# Editing a minibinder against a Methanocella flavodoxin-like domain-containing protein

Target sequence: MKIGIIVHSQTGHNLAVAEALKAKLAAAGHSANIERINPVDPKQTDAKKIQIEKLPDLSAYDALVLAAPVQAFSLSNVMKAYLPHLPALNGKKVAIFVTKGLPFNWTGGNSSVSAIKNAVESKGGVVVGSELMAWGGDADRDKRIGDMVDRLSKLF

Starting binder, 64 residues: MTLEELLKIIDRDTKNYKPEVTERQKEVARKYYPKYGKDPKLMFIYLRKIFDELVEEGYLDPED

Modelled complex:
Amino acid sequence: MKIGIIVHSQTGHNLAVAEALKAKLAAAGHSANIERINPVDPKQTDAKKIQIEKLPDLSAYDALVLAAPVQAFSLSNVMKAYLPHLPALNGKKVAIFVTKGLPFNWTGGNSSVSAIKNAVESKGGVVVGSELMAWGGDADRDKRIGDMVDRLSKLF
Amino acid sequence: MTLEELLKIIDRDTKNYKPEVTERQKEVARKYYPKYGKDPKLMFIYLRKIFDELVEEGYLDPED
């Protein structure tokens, strides 16, 4: 399958996971591209005012992965600003992953996954799975990333 | 939420952390609890104070 990995990553956490996922999908025989979304002004914190630098063309992709961090207890404002720009997905399979700094799932992780899921479904996409990962604080991060991208790759 | 309940939640939710990170998070949780941790309206301010101090000290990375 041709898979688009649409990622917001400010300091590289979600990008690192996306690169690992791209490699795993390629090893499984898929064609995977990372589409990193960036704000025009990275200092703009009001989601209603954020402009996305380049909206990726999703028409060539058979399936998608959408990924973003939790920031300040909710989905990142850049991803919030991007989601309304999703085209009609026409039954495309979508997987989701979200990273967070705090370990607690109830401090924005669950709501961030739900926000992406709701936006995808409102555009006719089919969410085939989601992952939520605490980034910091452990020696096992590389293993947890590997295990998570293995699970995500199997959704396609 | 009592401090004791929060410390148990920290232990539960940081099982994959290096032990020193978990213990420091608990110490910082105790530090800020009298001012921020007792009031439900301040819960997110409280959790943010804990997170920011651990980041400043190098125990955690900033949010992505």
């Amino acid at each position: 399958m041709k898979i688009g990995i649409i990622v917001h990553s400010q300091t590289g956490h979600n990008l690192a996971v996306a690169e690992a996922l791209k490699a795993k999908l390629a090893a499984a025989g898929h064609s995977a591209n990372i589409e990193r979304i960036n704000p025009v002004d990275p200092k703009q914190t009001d989601a209603k005012k954020i402009q996305i630098e380049k909206l990726p063309d999703l028409s060539a992709y058979d399936a998608l992965v959408l990924a973003a961090p939790v920031q300040a207890f909710s989905l990142s404002n850049v991803m919030k600003a991007y989601l309304p720009h999703l085209p009609a997905l026409n039954g495309k399979k979508v997987a989701i992953f979200v990273t967070k700094g705090l370990p607690f799932n109830w401090t924005g992780g669950n709501s961030s996954v739900s926000a992406i899921k709701n936006a995808v479904e409102s555009k006719g996409g089919v969410v085939v799975g989601s992952e939520l990962m605490a980034w910091g604080g452990d020696a096992d991060r590389d293993k947890r990333i590997g295990d998570m991208v293995d699970r995500l790759s199997k959704l396609f | 939420m009592t401090l004791e309940e929060l410390l148990k939640i920290i232990d539960r939710d940081t099982k994959n952390y290096k032990p020193e990170v978990t213990e420091r998070q608990k110490e910082v949780a105790r530090k800020y609890y009298p001012k921020y941790g007792k009031d439900p309206k301040l819960m997110f301010i409280y959790l943010r104070k804990i997170f920011d101090e651990l980041v400043e000290e190098g125990y955690l990375d900033p949010e992505d």

The site consists mostly of target loops. F73, L102, P103, F104 and W106 form a hydrophobic surface facing the binder's helices. The W135–A139 loop lies beside R141 and R144, while S9–N14 cradles the binder's last residue. All structures and binding effects here are computed, not observed.

## F51R

Where does F51R stand relative to the starting design? Behind it in predicted binding. The binder's F51, in helix 3, rests against target G101 and L102, whereas the arginine variant cannot be placed reliably. A charge probably suits this nonpolar spot poorly.

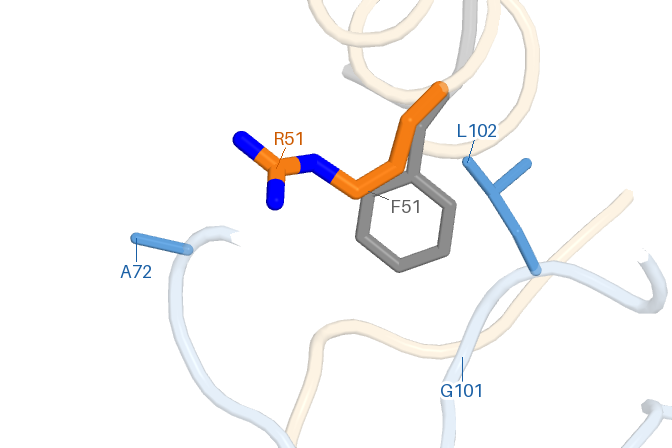
F51R beside target A72, G101 and L102, with the old side chain gray, the new one orange and target residues blue. In every panel, a dashed line is a polar contact in that particular model; the text goes by what most predictions agree on, which may be fewer bonds.

## F51P

Say we engineer in F51P: gain, loss or no real change? A predicted loss. The ring against target G101 and L102 is gone, and no dependable binding arrangement emerges. Proline may also distort helix 3.

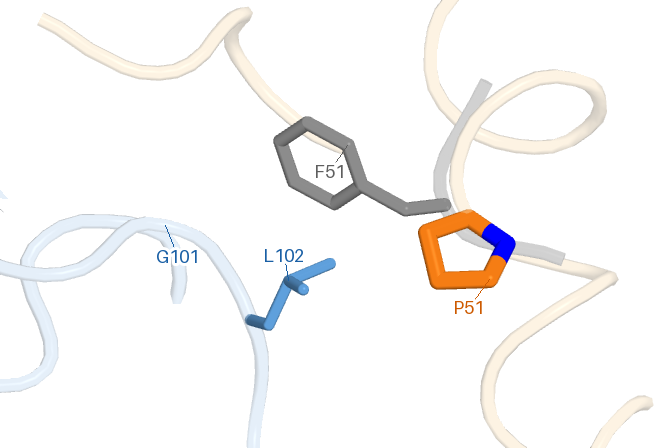
F51P beside target G101 and L102.

## L47Q/D64F

Is L47Q/D64F deleterious to binding? Yes, severely so in the prediction. Binder L47 touches target F73 and W106, while binder D64 hydrogen-bonds throughout the S9–N14 cradle. The variant's placement is uncertain. Losing either the hydrophobic contact or the carboxylate could be responsible.

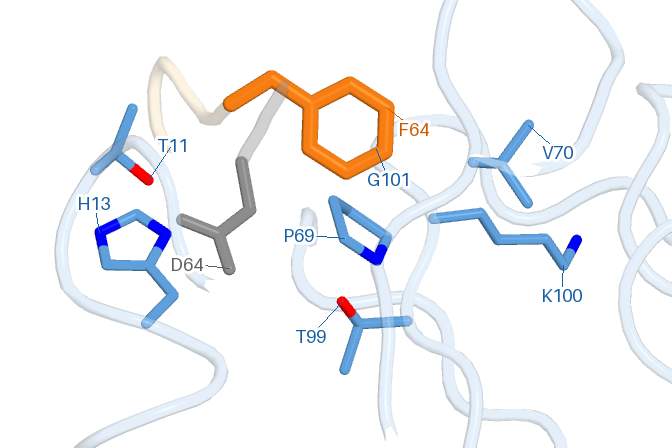
D64F among target T11, H13, P69, V70 and T99.

## I9E

Before I9E goes on the order sheet, does it hurt binding? No, it is predicted to help, and it is carried forward. Both side chains touch target F104 from helix 1. Binder L6 now meets F104, D13 hydrogen-bonds to its backbone, and M43 reaches target W106, though contacts with target P103 and D138 drop away at binder T14 and K18. Glutamate may let the helix settle more favorably.

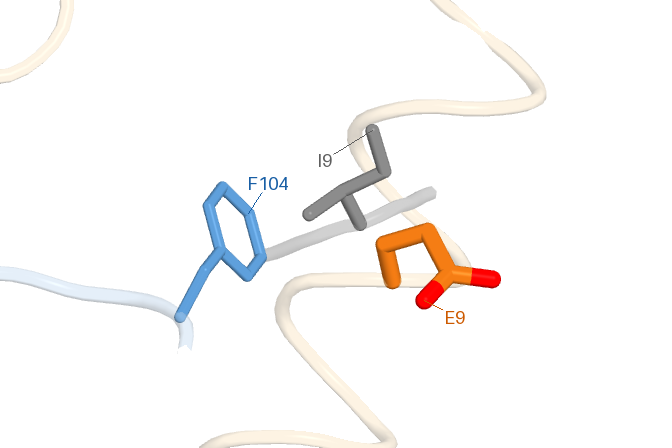
I9E beside target F104.

## Q25F

Does Q25F hurt or help? It helps predicted binding greatly and joins I9E in the best design so far. Binder Q25, in helix 2, only grazes target P103, but phenylalanine lies against L102, P103 and F104, plausibly burying more hydrophobic surface. Among other shifts, binder E9 gains a hydrogen bond to target W106, while D13 loses its bond to F104.

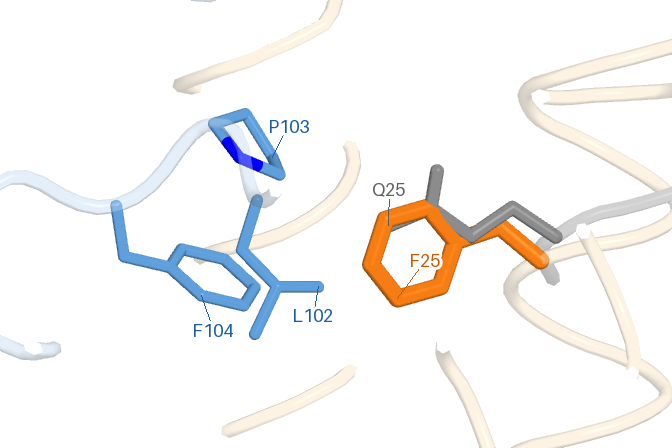
Q25F beside target L102, P103 and F104.

## N16E/F44D

Where does N16E/F44D stand against the best design so far? About level in predicted binding, so it is not kept. Binder N16 touches target D138; glutamate forms a salt bridge with target R144 but sits near D138's like charge, and these effects may cancel. Binder position 44 still meets target F73.

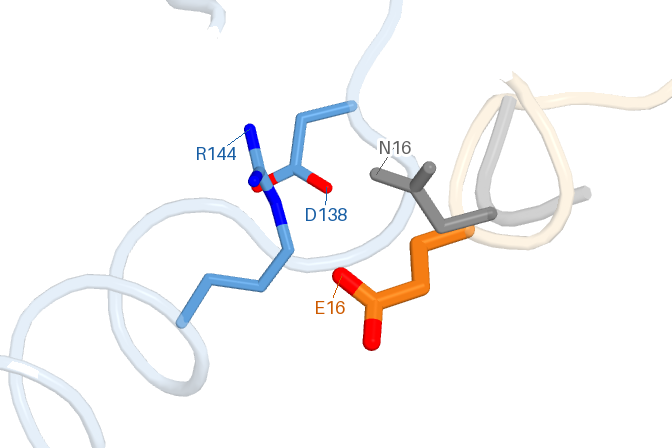
N16E beside target D138 and R144.

## V21I/F51K

Would V21I/F51K bring a gain, a loss or no real change? A computed loss. Binder position 21 keeps its contact with target G137, while K51 retains target L102 but loses G101. That resembles the result with arginine, although V21I may contribute.

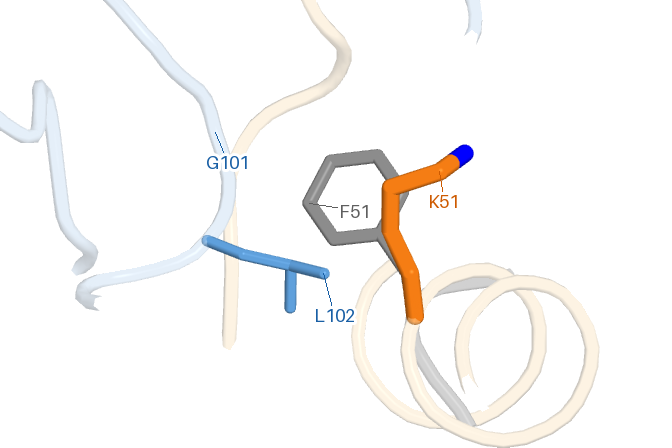
F51K beside target G101 and L102.

## E9D

Is E9D deleterious? No, it is predicted to be neutral, and E9 stays. The shorter acid still touches target F104 but gives up the hydrogen bond to W106, suggesting that this bond is dispensable.

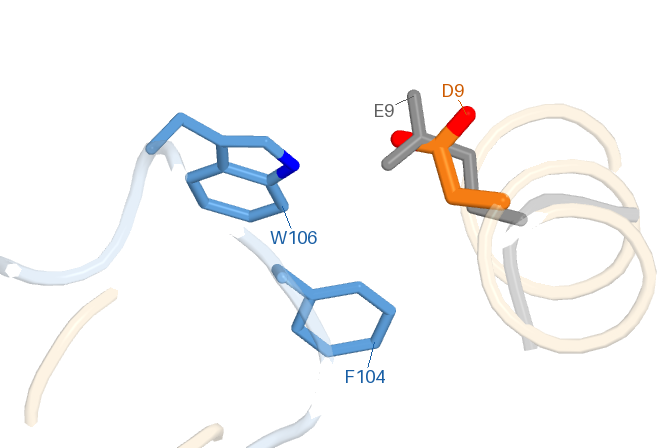
E9D beside target F104 and W106.

## N16D/F25M

Before we order N16D/F25M, does it hurt? Yes, modelled binding suffers. Binder position 16 trades target D138 for R144, while M25 keeps only P103 of the ring's partners. Uncovering target L102 and F104 is a plausible cause, but the edits are not separated.

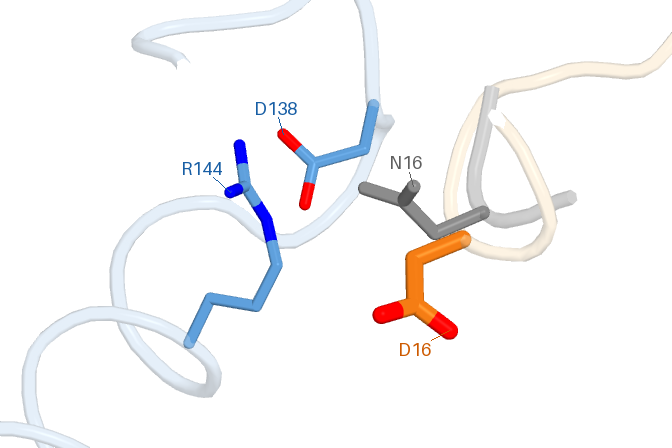
N16D beside target D138 and R144.

## R48L/F51Y

Does R48L/F51Y hurt or help? It is predicted to hurt badly. Binder position 48 still meets target F73, and 51 still meets G101 and L102, but binder K18 loses its backbone hydrogen bond to target G137. These contacts explain neither the size of the drop nor which edit causes it.

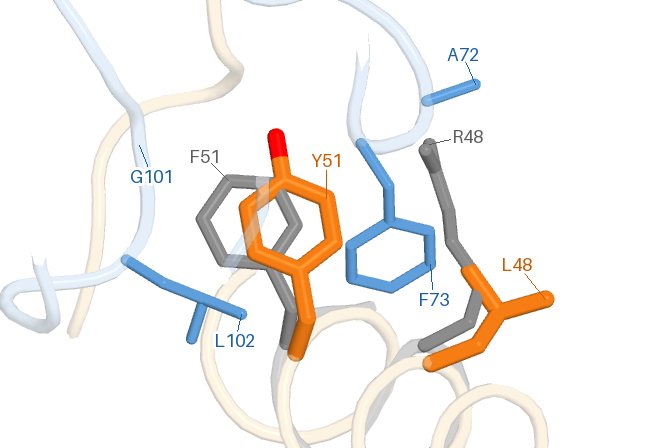
R48L/F51Y beside target A72, F73, G101 and L102.

## D13L

Where does D13L stand relative to the best design so far? Far behind in predicted binding. Leucine touches target P103 and F104, as aspartate does. However, binder L6 and E9 lose F104 and M1 loses target W106, while helix 3 gains contacts with both. Aspartate may help seat helix 1, even beside hydrophobic partners.

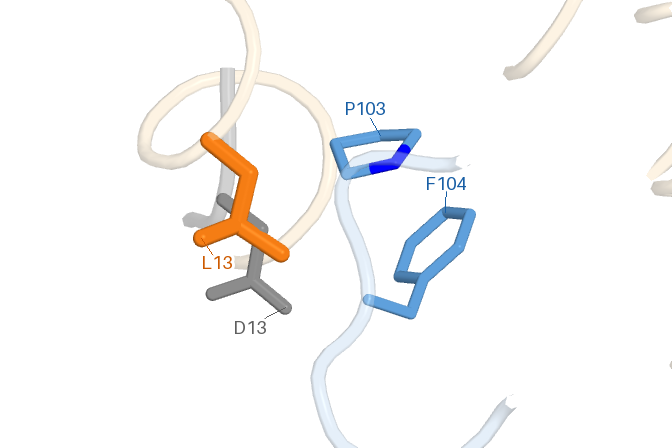
D13L beside target P103 and F104.

## D61T

Say we introduce D61T: gain, loss or no real change? No real change is predicted, and D61 stays. Threonine keeps the contact with target W135 but drops the salt bridge to R141, and binder K18 loses its hold on target G137–A139. The contacts do not explain why this costs so little.

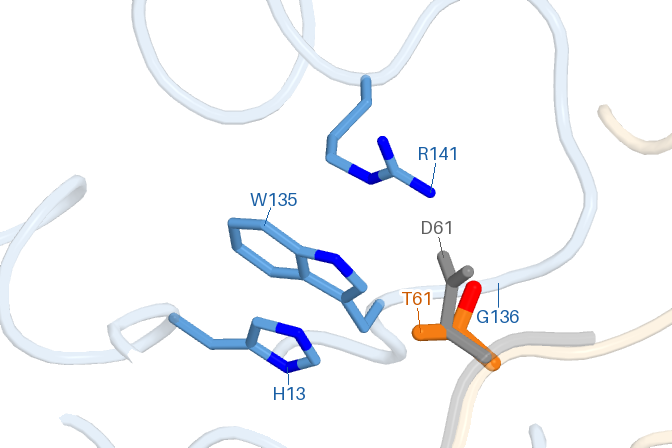
D61T beside target H13, W135, G136 and R141.

## L60Q

Is L60Q deleterious? Yes, the predicted loss is large. Binder L60 lies against target G136, and the glutamine variant has no trustworthy placement. Leucine's nonpolar bulk may help position the binder's tail.

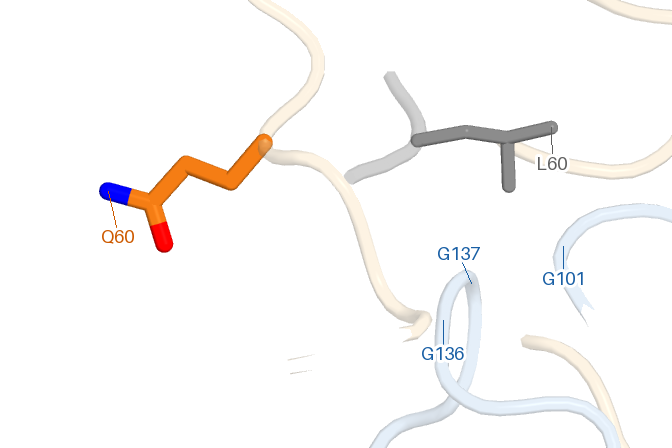
L60Q, overlaid on the earlier design's pose, beside target G101, G136 and G137.

## F44N/D64Y

Before ordering F44N/D64Y, should we expect it to hurt? Yes, predicted binding suffers greatly. Binder F44 meets target F73 and D64 fills the cradle, but the variant's contacts cannot be assigned reliably. Tyrosine probably fits poorly where backbone groups surround a small acid, though F44N may share the blame.

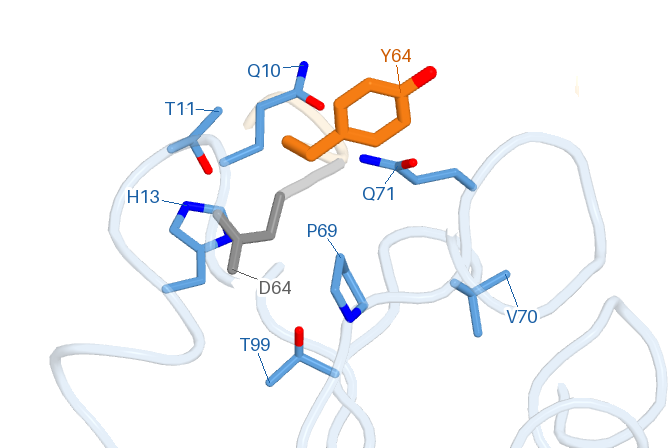
D64Y among target Q10, T11, H13, P69 and Q71.

## N16Q/F44Y

Does N16Q/F44Y hurt or help? It helps in the prediction, and both edits are carried forward. Binder position 16 shifts from target D138 to R144 without adding a charge, and Y44 keeps a ring against target F73. Binder Y17 loses a hydrogen bond to the backbone of target G136. The contacts offer no clear explanation, and neither edit can take sole credit.

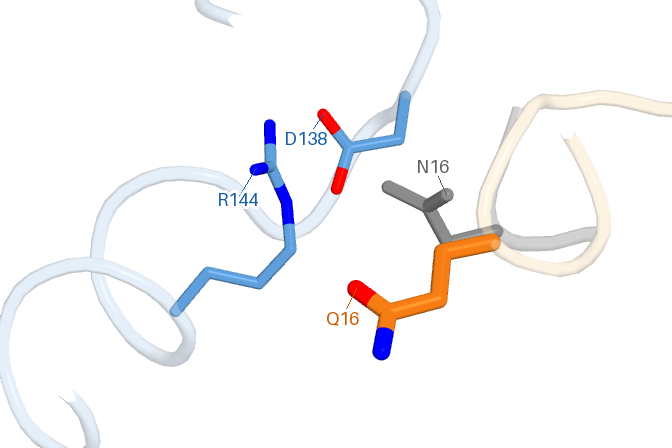
N16Q beside target D138 and R144.

## Y17D

Where does Y17D stand against the best design so far? Far behind in computed binding. Binder Y17 spans target P103, G136 and G137, whereas aspartate merely brushes the glycines. Neighboring K18 also loses its contacts with target G137–A139, so the ring probably steadies this binder loop.

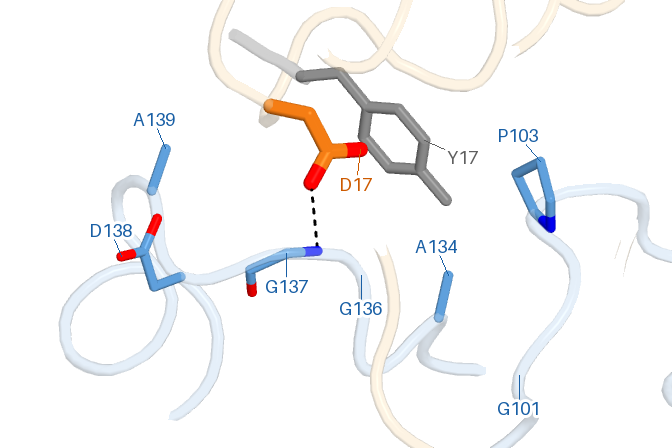
Y17D beside target P103, G136, G137, D138 and A139.

## The resulting design

The best design overall is I9E/N16Q/Q25F/F44Y, predicted to bind far better than the start, with a confidently modelled interface.

Final sequence: MTLEELLKEIDRDTKQYKPEVTERFKEVARKYYPKYGKDPKLMYIYLRKIFDELVEEGYLDPED

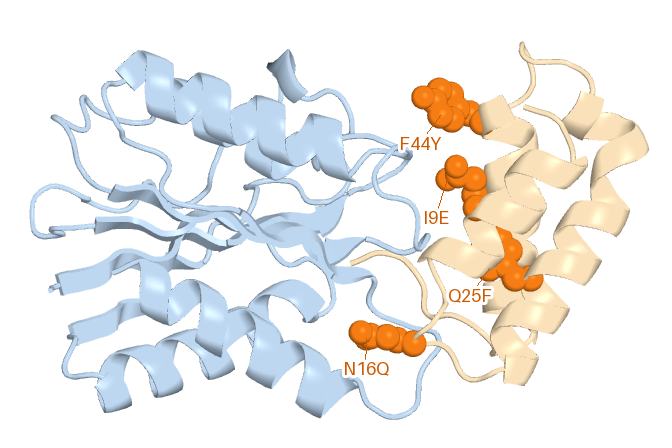
The final complex, with the target pale blue, the binder pale orange and side chains that differ from the start as orange spheres.

## What this target wants from a binder

The predictions favor aromatic cover over the target's G101–F104 and G136–G137 loops, supplied by binder F25, F51 and Y17. In helix 1, they favor either acid at position 9 and aspartate over leucine at 13. Binder Q16 and Y44 are favored as a pair.

In the binder's tail, they support keeping L60 and a small acid at 64 for the target's S9–N14 cradle. The evidence for D64, as for L47 and R48 against target F73, comes only from paired edits. The salt bridge from binder D61 appears optional.

On the same predictions, avoid positive charge or proline at binder position 51, aspartate at 17, glutamine at 60 and probably bulky rings at 64.